# Design review of an antibody Fv against a BrnT family toxin

The starting design was an antibody Fv that had no reliably predicted position on its target, a bacterial BrnT family toxin. All structures and binding effects described here were computed, and none was measured.

Target sequence: MRWTYVVYQWDPRKAAPNLRKHGVSSQEAATVFHAPLALTYPDPDHSTLEQRFLTFGMSARGRVLAIAHADVRSEVRIISARRATKREAHGYTEGP

Starting design: VH: QITLKESGPTLVKPTQTLTLTCTVSGFSLTDYVVHWIRQPPGKALEWLGVIAPDGEKQYNAAFMSRLTITKDNSKNQVVLTMNNMDPVDTATYYCARLDKDIDDLAYWGQGTLVTVSS VL: DIQMTQSPSSLSASVGDRVTITCKASQDISDDLAWYQQKPGKAPKLLIYDATNRETGVPDRFSGSGYGTDFTFTISSLQPEDIATYFCQQDWGSSITFGQGTKLEIK

The two are predicted to dock like this:
Amino acid sequence: MRWTYVVYQWDPRKAAPNLRKHGVSSQEAATVFHAPLALTYPDPDHSTLEQRFLTFGMSARGRVLAIAHADVRSEVRIISARRATKREAHGYTEGP
Amino acid sequence: QITLKESGPTLVKPTQTLTLTCTVSGFSLTDYVVHWIRQPPGKALEWLGVIAPDGEKQYNAAFMSRLTITKDNSKNQVVLTMNNMDPVDTATYYCARLDKDIDDLAYWGQGTLVTVSS
Amino acid sequence: DIQMTQSPSSLSASVGDRVTITCKASQDISDDLAWYQQKPGKAPKLLIYDATNRETGVPDRFSGSGYGTDFTFTISSLQPEDIATYFCQQDWGSSITFGQGTKLEIK
């Protein structure tokens, strides 16, 4: 049986301002990508030179986060991470 | 009503350690970052550092060797500790928080003037 | 660290005048720039965020523009209550830095 895994990357120079602005650390953001119930959507408004996505998931701290990222080859490059808005969090918890 | 209020000594002697407390109300320290910023009289603001909801910290490199920021979520308190104070550290010290929807410091405490002199 | 250089250091203008203040970053900071007003003895008040957006409750005579390294703050028609020091702030690099300020006086 072969296991597949995803490599996550976040430029420290972008992660530092993100922590100061959104209160989401690299440690917390990474926990969203291990959540089995994470939901990923295309983000066409920001998909100009590369395909971009918005992933919603429950972090290890019990907060619903919204993570902007690009998928390049076998890697996920995080662009930003923030708390989901009330509307986004409601839509996530109420499910499909 | 969101408020932040700085408290602590207003006079410190050189070489002593400064401890300031920011008491917050109207929001949870488990949800928002809190910044410390100071302003020497007649000079530019200087960012000191920040503490995140999970307790992760960032410090201005110019101060990081003598600066510690901690918090107590249950007491709604963020604590700034700065060792080895010098007269050049005389400033008004502020704690501040971001707005919920924007990325910039919208809520500031009134500030507390700390004078460092013999 | 990213240095923020404001000009002018001080400015004297009449009521009704258009006032322009500039901020230059030592490197590209995209639109990650804010403008603050500070009156004597008071904490700073956020006016403009992300270079161009007014904070809630800020009069429309205040505006910002720019991207990258060169940023401009404008008061379209100066009012007596606008006497203050104005400064920019970046939050792009390893730390937050502030401009040294522009003291605005009415004459």
């Amino acid at each position: 049986m072969r296991w597949t895994y995803v490599v996550y990357q976040w430029d420290p120079r972008k992660a530092a301002p993100n922590l100061r602005k959104h209160g989401v650390s690299s440690q917390e953001a990474a926990t969203v990508f291990h959540a089995p119930l994470a939901l990923t959507y295309p983000d066409p408004d920001h998909s100009t030179l590369e395909q971009r996505f918005l992933t919603f998931g429950m972090s290890a701290r019990g907060r619903v986060l919204a993570i902007a990222h690009a998928d390049v080859r076998s890697e996920v490059r995080i662009i930003s991470a923030r708390r989901a808005t009330k509307r986004e969090a409601h839509g996530y918890t109420e499910g499909p | 009503q969101i408020t932040l209020k700085e408290s602590g000594p207003t006079l410190v002697k050189p070489t002593q350690t400064l401890t300031l407390t920011c008491t917050v109300s109207g929001f949870s320290l488990t949800d928002y970052v809190v910044h410390w910023i100071r302003q020497p009289p007649g000079k530019a603001l200087e960012w000191l550092g920040v503490i995140a909801p999970d307790g992760e910290k960032q410090y201005n490199a110019a101060f990081m060797s003598r600066l510690t920021i901690t918090k107590d979520n249950s007491k709604n308190q963020v604590v700034l500790t700065m060792n080895n104070m010098d007269p050049v550290d005389t400033a008004t010290y502020y704690c501040a928080r971001l707005d919920k929807d924007i990325d910039d410091l919208a809520y500031w405490g009134q500030g507390t003037l700390v004078t460092v002199s013999s | 660290d990213i240095q923020m250089t404001q000009s002018p250091s001080s400015l004297s203008a009449s009521v009704g005048d258009r006032v322009t203040i500039t901020c230059k970053a030592s490197q590209d900071i995209s639109d990650d720039l804010a403008w603050y007003q500070q009156k004597p003895g008071k904490a700073p008040k956020l006016l403009i965020y992300d270079a161009t957006n007014r904070e809630t409750g800020v009069p429309d005579r205040f505006s910002g523009s720019g991207y990258g390294t060169d940023f401009t703050f404008t008061i379209s028609s100066l009012q007596p209550e606008d006497i203050a020091t104005y400064f920019c702030q970046q939050d792009w690099g390893s730390s937050i830095t502030f401009g040294q300020g522009t003291k605005l006086e009415i004459k």

HC and LC mark residues of the antibody's heavy and light chains, and numbering runs sequentially along each chain.

## 1. HC aspartate 103 to glycine and LC aspartate 91 to glutamate

This pair of replacements was expected to reduce affinity relative to the start. One removed a charge from CDR-H3 and made its backbone more flexible, while the other lengthened an acidic side chain in CDR-L3. Neither design could be placed reliably on the toxin, so no contact explained the result.

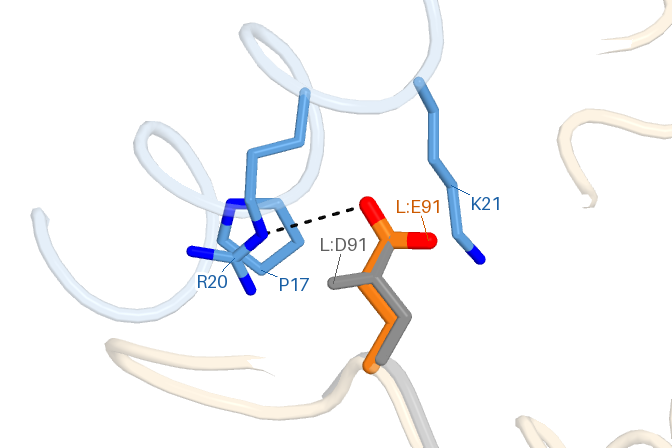
LC aspartate 91 to glutamate near target Pro17, Arg20 and Lys21, with the old side chain gray, the new one orange and target residues blue. Dashes in these pictures mark polar contacts in a single prediction; a bond that most other predictions lack is treated as absent in the text.

## 2. HC glutamate 56 to leucine and HC glutamine 58 to glutamate

These CDR-H2 replacements were predicted to be damaging. They made one position hydrophobic and moved the negative charge further along the loop. The binding arrangement remained uncertain, leaving the cause open, and the starting design was retained.

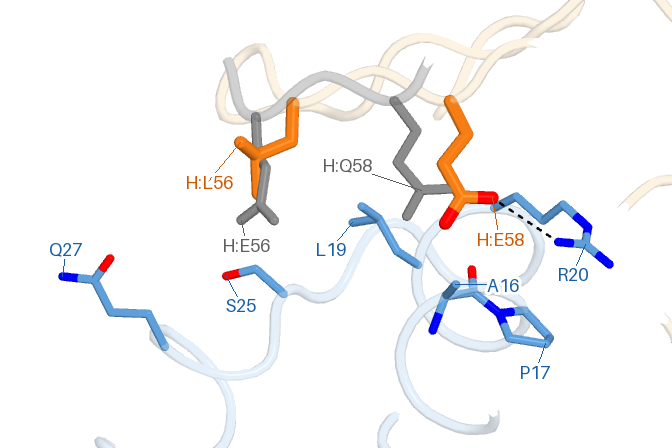
HC glutamate 56 to leucine and glutamine 58 to glutamate, with target Ala16, Leu19, Arg20 and Ser25.

## 3. LC serine 95 to aspartate

Reduced affinity was expected from this single replacement in CDR-L3. An added carboxylate might have complemented the toxin's many arginines, but it produced no dependable model of the complex from which to read contacts.

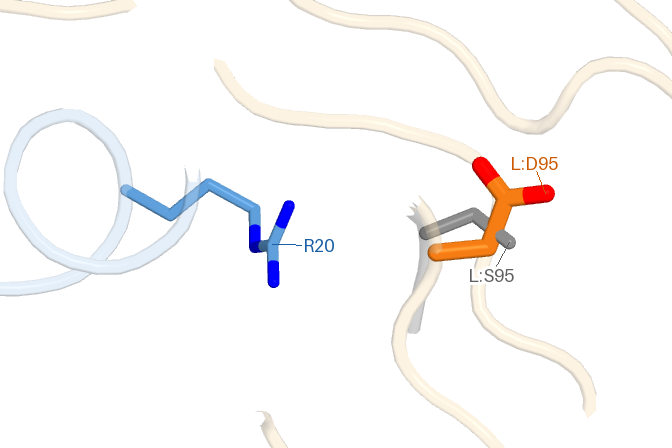
LC serine 95 to aspartate beside target Arg20.

## 4. HC aspartate 31 to isoleucine and LC isoleucine 96 to glutamine

The variant was predicted to be damaging, and the start remained the best design so far. CDR-H1 exchanged an acid for a branched hydrocarbon, and CDR-L3 exchanged a hydrocarbon for an amide. With the antibody's placement still unresolved, neither change could be tied to the loss.

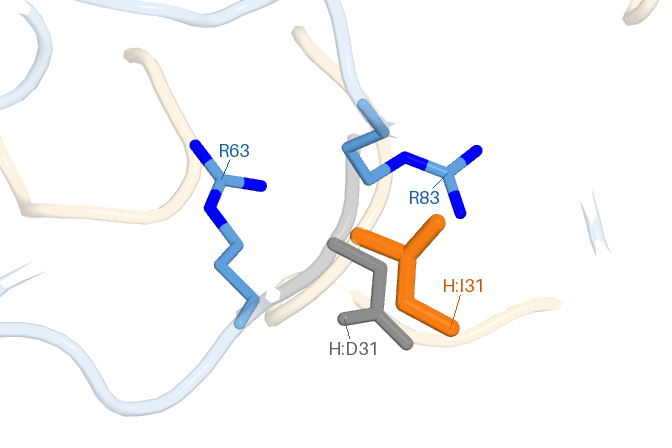
HC aspartate 31 to isoleucine, with target Arg63 and Arg83.

## 5. HC aspartate 99 to isoleucine

This replacement was expected to enhance affinity greatly and was carried forward. The antibody now adopted a credible position, with HC Ile99 in CDR-H3 resting against target Lys21.

An acid might seem the natural partner for lysine, but lysine carries its charge at the end of a hydrocarbon chain. Isoleucine could plausibly lie along that chain without the cost of stripping water from a carboxylate. The gain belonged to this replacement alone, although its mechanism remained an inference because the original aspartate's contacts were unknown.

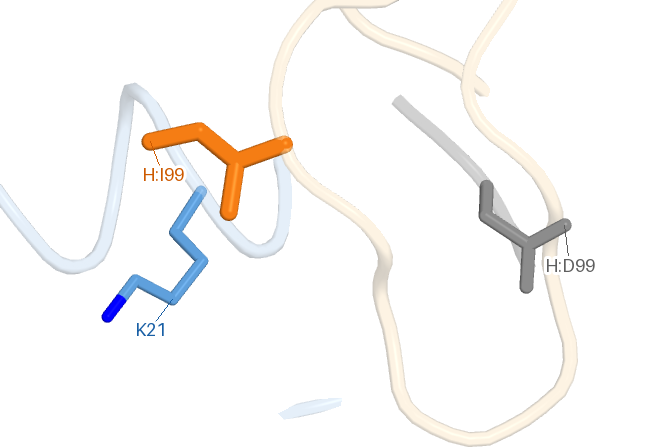
HC aspartate 99 to isoleucine beside target Lys21, with the old binder superimposed on the new pose.

## 6. HC aspartate 101 to glycine and LC isoleucine 96 to tyrosine

Against the best design so far, this combination was expected to reduce affinity. HC Asp101 in CDR-H3 had lain against target His22, hydrogen-bonded to it and formed a salt bridge with target Arg83. Glycine kept none of these interactions.

LC Tyr96 touched target Arg20 as isoleucine had, and LC Trp92 gained contact with target Lys14. However, the salt bridges from HC Asp104 to target Arg83 and from LC Asp91 to target Arg20 disappeared. Poorer charge pairing was a likely cause, though the two replacements could not be separated.

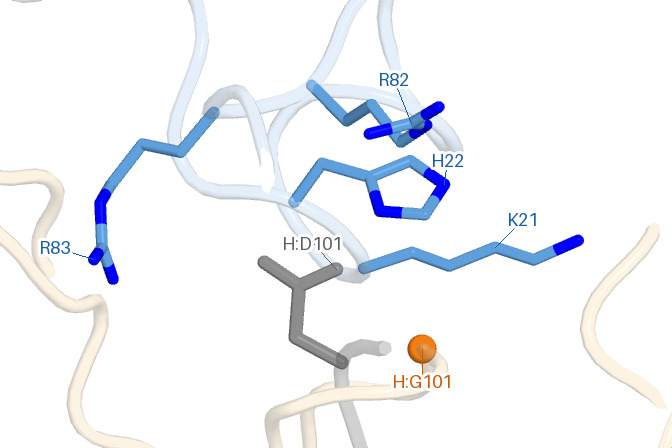
HC aspartate 101 to glycine, with target Lys21, His22, Arg82 and Arg83.

## 7. HC isoleucine 102 to glutamine and LC aspartate 91 to arginine

These replacements were predicted to be severely damaging. Previously, HC Ile102 in CDR-H3 had rested against target Arg82 and Thr85, and LC Asp91 had paired with target Arg20. The variant no longer had a well-defined position. Placing arginine opposite arginine probably turned attraction into repulsion, and the polar glutamine may also have weakened packing.

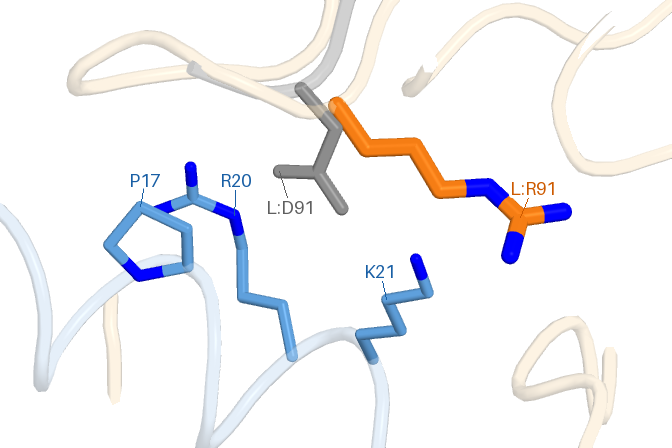
LC aspartate 91 to arginine near target Pro17, Arg20 and Lys21.

## 8. HC aspartate 31 to tyrosine and HC isoleucine 99 to tyrosine

The two tyrosines were predicted to be tolerated, with no clear gain, and were not kept. HC Tyr31 preserved the aspartate's backbone hydrogen bond to target Arg63 and added packing against that residue. HC Tyr99 maintained contact with target Lys21 and also reached Arg20. This suggested that HC position 99 could accept another uncharged side chain with a broad nonpolar surface, although opposing effects of the two replacements could have cancelled.

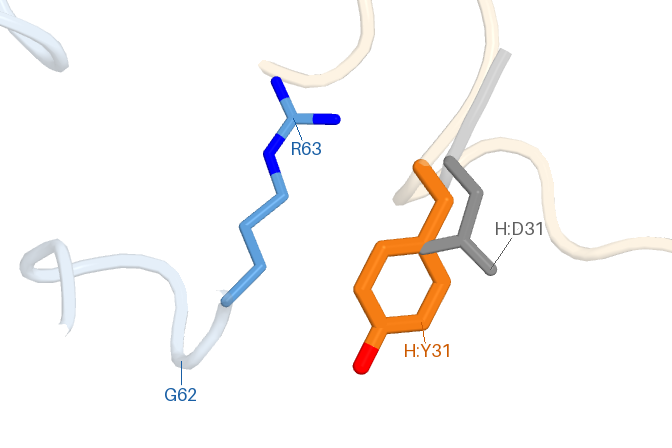
HC aspartate 31 to tyrosine, with target Gly62 and Arg63.

## 9. HC valine 34 to methionine

Predicted affinity was essentially unchanged by this replacement, so valine stayed. Neither side chain at this CDR-H1 position engaged the toxin consistently. Nearby, HC Val33 gained contact with target Gly23, while HC His35 lost a hydrogen bond to the backbone of target Arg20, consistent with a small local adjustment of no net value.

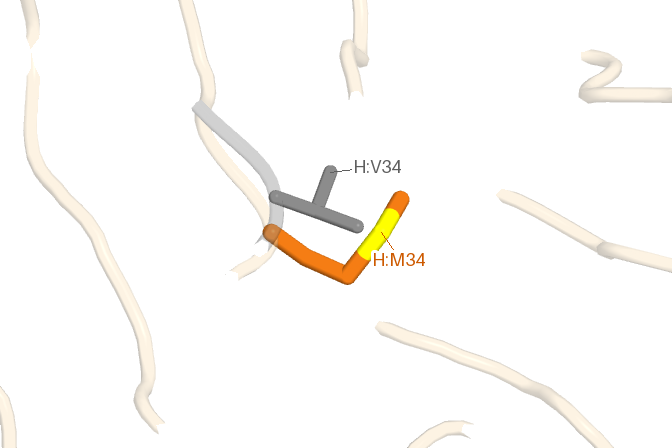
HC valine 34 to methionine, with no target residue close enough to be drawn.

## 10. HC tyrosine 32 to aspartate and HC alanine 106 to aspartate

The added acids were predicted to be advantageous, and both joined HC Ile99 in the best design so far. In CDR-H1, HC Tyr32 had leaned against target Arg83, whereas aspartate formed a salt bridge with it. HC position 106 in CDR-H3 had no persistent target contact before or after.

Elsewhere, HC Ile99 gained contact with target His22, and HC Lys100 formed a backbone-to-backbone hydrogen bond with target Lys21. HC Pro53 lost contact with target Gly23, and HC Arg97 came close to the like-charged target Arg83. The new salt bridge offered the simplest explanation for the gain, but HC Asp106 might have helped through loop shape or overall charge.

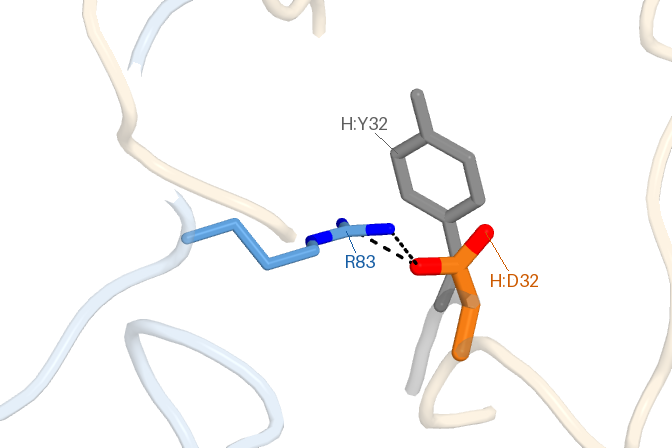
HC tyrosine 32 to aspartate beside target Arg83.

## 11. HC proline 53 to glutamate and HC isoleucine 99 to tryptophan

A large reduction in affinity was expected for this variant. HC Pro53 in CDR-H2 had only grazed target Gly23 and Arg61, while HC Ile99 had sat against target His22. After the replacements, the complex could not be modelled with confidence. Removing proline may have loosened CDR-H2, or tryptophan may have been too bulky for a site that had accommodated isoleucine and tyrosine.

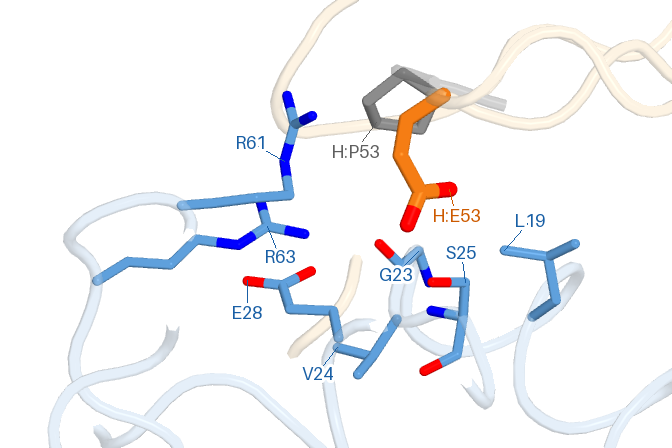
HC proline 53 to glutamate near target Gly23, Glu28, Arg61 and Arg63, with the variant superimposed on the earlier design's pose.

## 12. HC glutamine 58 to glutamate and HC lysine 100 to asparagine

Together these replacements were predicted to be damaging. HC Gln58 had contacted target Ala16 and Arg20, hydrogen-bonding to the former's backbone and to the latter. Glutamate touched target Ala16 and Leu19 without those bonds, perhaps partly because a carboxylate cannot donate a hydrogen bond as an amide can.

HC Asn100 stayed against target Lys21 but lost the backbone hydrogen bond. The salt bridge from HC Asp32 to target Arg83 also disappeared, and HC Asp54 approached the like-charged target Glu28, so several changes could have contributed.

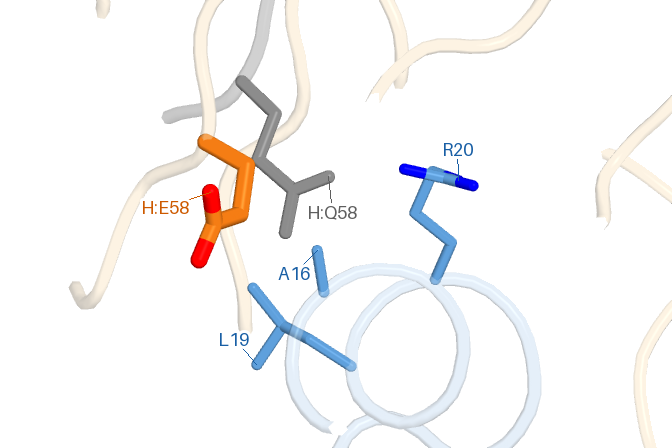
HC glutamine 58 to glutamate, with target Ala16, Leu19 and Arg20.

## 13. HC aspartate 32 to tyrosine and HC aspartate 103 to serine

Removing these two acids was expected to reduce affinity. The restored HC Tyr32 met target Arg83 through packing and a hydrogen bond instead of a salt bridge. HC Asp103 had touched target Thr85 and Lys86 and bonded to the latter's backbone, whereas serine made no lasting contact. The backbone bond between HC Lys100 and target Lys21 was lost too. Either acid, or both, may have helped secure the heavy chain on this basic surface.

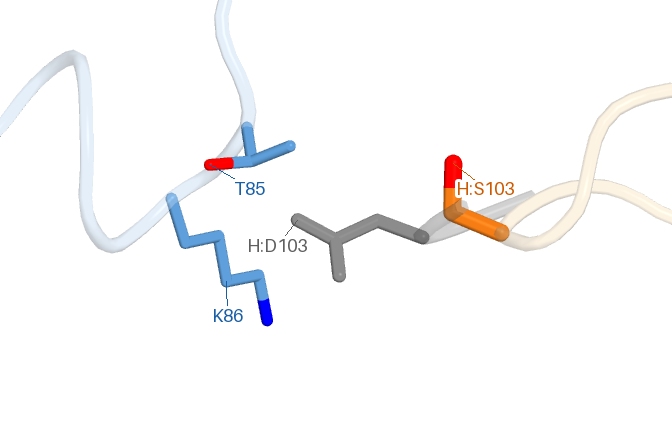
HC aspartate 103 to serine near target Thr85 and Lys86.

## 14. HC aspartate 54 to phenylalanine and HC lysine 100 to glycine

This variant was expected to enhance affinity and became the best design so far. HC Asp54 in CDR-H2 had made only glancing contact with target Ser25, Gln27 and Arg61. Phenylalanine lay against target Arg61 and Arg63, plausibly because an aromatic face suits arginine's flat charged group and hydrocarbon stem.

HC Gly100 gave up lysine's backbone bond and most of its contact with target Lys21, but also removed a positive charge near that residue. HC Asp31 gained a salt bridge with target Arg83, and HC Pro53 and Glu56 settled against target Gly23 and Ser25, respectively. Backbone bonds from HC Thr30 and Asp31 to target Arg61 and Arg63 were lost. Neither replacement could be credited alone.

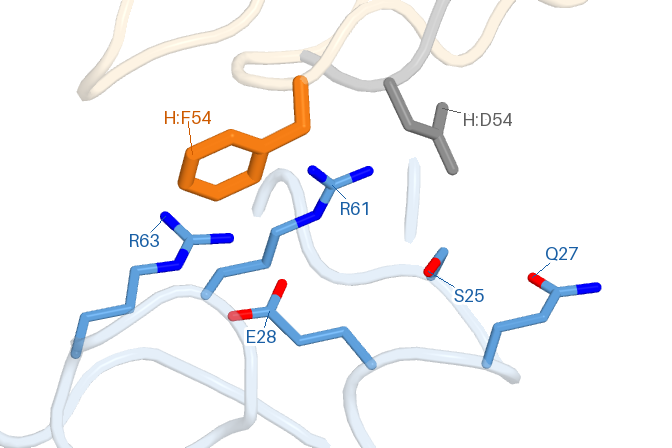
HC aspartate 54 to phenylalanine, with target Ser25, Gln27, Glu28, Arg61 and Arg63.

## 15. HC proline 53 to leucine and HC glutamine 58 to glutamate

The prediction for this pair was strongly damaging. HC Pro53 had rested on target Gly23, and HC Gln58 had spanned target Ala16, Leu19 and Arg20 through packing and hydrogen bonds. The variant had no dependable binding arrangement. As in earlier variants at these positions, the loss of proline's rigidity or glutamine's hydrogen-bond donor may have mattered.

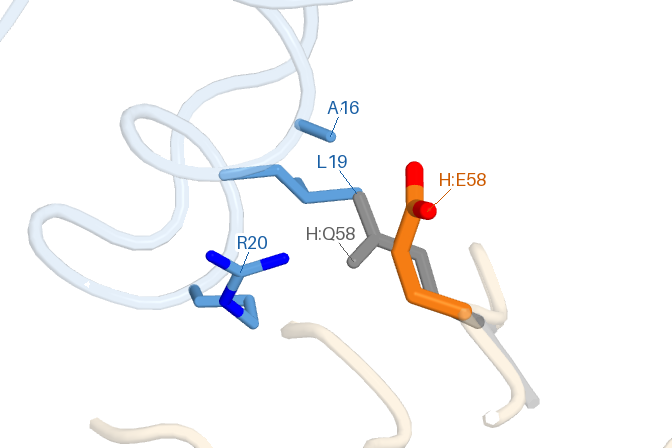
HC glutamine 58 to glutamate beside target Ala16, Leu19 and Arg20.

## 16. HC valine 50 to glutamine and LC aspartate 91 to tyrosine

Affinity was expected to fall sharply with these replacements. HC Val50 in CDR-H2 had lightly brushed target Arg20, with which LC Asp91 had formed a salt bridge. The antibody now shifted, so that HC Gln50 hydrogen-bonded to target Arg87 and LC Tyr91 met target Lys86.

Contacts from HC Trp47 to target Arg20 and HC Ala52 to target Leu19 vanished, as did the bridge from HC Asp31 to target Arg83. Larger side chains and a missing counter-charge probably spoiled the site that had held target Arg20.

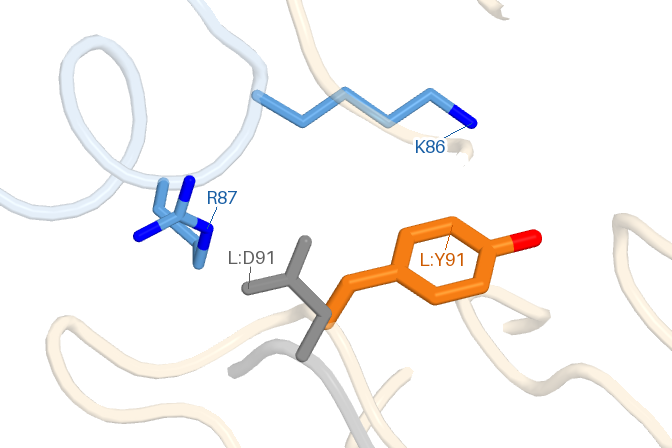
LC aspartate 91 to tyrosine near target Lys86 and Arg87, with the old binder superimposed on the new pose.

## 17. LC isoleucine 96 to tyrosine

On its own, this replacement was predicted to be damaging. Both side chains touched target Arg20. With tyrosine, HC His35 gained a bond to that arginine's backbone and HC Val50 packed against it, but HC Gln58 lost its hydrogen bond to it. The larger ring may have disturbed the fit around the arginine, which could also have contributed to the outcome of variant 6.

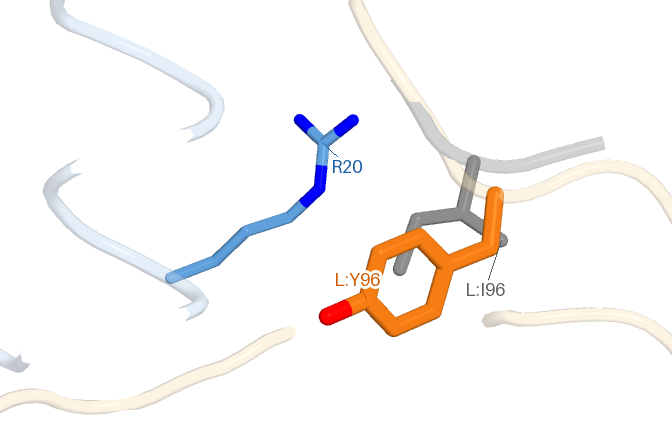
LC isoleucine 96 to tyrosine beside target Arg20.

## The best design overall

Variant 14 was the best design, with predicted affinity far above that of the start and a moderately confident interface. It carried five replacements, all in HC: tyrosine 32 to aspartate, aspartate 54 to phenylalanine, aspartate 99 to isoleucine, lysine 100 to glycine and alanine 106 to aspartate.

Final sequence: VH: QITLKESGPTLVKPTQTLTLTCTVSGFSLTDDVVHWIRQPPGKALEWLGVIAPFGEKQYNAAFMSRLTITKDNSKNQVVLTMNNMDPVDTATYYCARLIGDIDDLDYWGQGTLVTVSS VL: DIQMTQSPSSLSASVGDRVTITCKASQDISDDLAWYQQKPGKAPKLLIYDATNRETGVPDRFSGSGYGTDFTFTISSLQPEDIATYFCQQDWGSSITFGQGTKLEIK

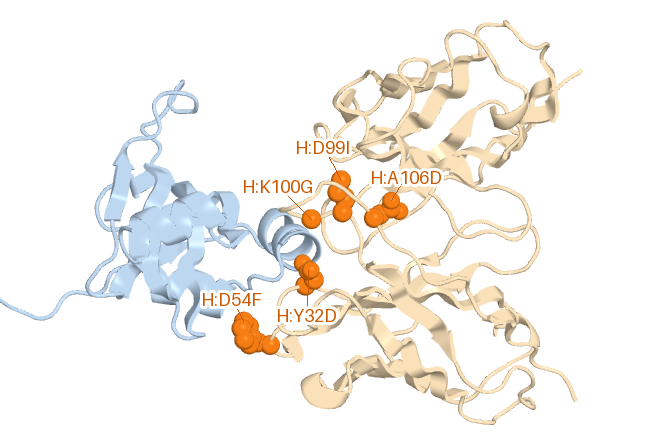
The whole final complex, with the target pale blue, the binder pale orange and side chains that differ from the start as orange spheres.

## What the predictions favored

The predictions favored a close-fitting site for Arg20 on the target helix. LC Asp91 supplied the counter-charge, HC Gln58 and the backbones of LC Gly93 and Ser94 supplied hydrogen bonds, and HC His35, HC Trp47 and LC Ile96 provided packing. Alongside, HC Ala52, Pro53 and Glu56 covered target Leu19, Gly23 and Ser25, while HC Asp101 hydrogen-bonded to target His22.

Other basic residues appeared to suit different partners. Target Arg83 favored an acid in CDR-H1, with HC Asp31 forming the salt bridge in the final model. Target Arg61 and Arg63 were met by an aromatic ring at HC position 54, introduced together with glycine at HC position 100. The clearest single preference was for isoleucine over aspartate at HC position 99. That residue was not a steady contact in the final model, so it may have acted partly by shaping CDR-H3.

The predictions argued against tyrosine at LC position 96 and, in the starting design, aspartate at LC position 95. They also disfavored variants that replaced LC Asp91, HC Pro53, HC Gln58 or HC Asp101 through Asp103, or put tryptophan at HC position 99, although those warnings all came from paired replacements. Overall, they favored acids placed to pair with particular arginines, supported by nonpolar packing and an uncrowded site for target Arg20.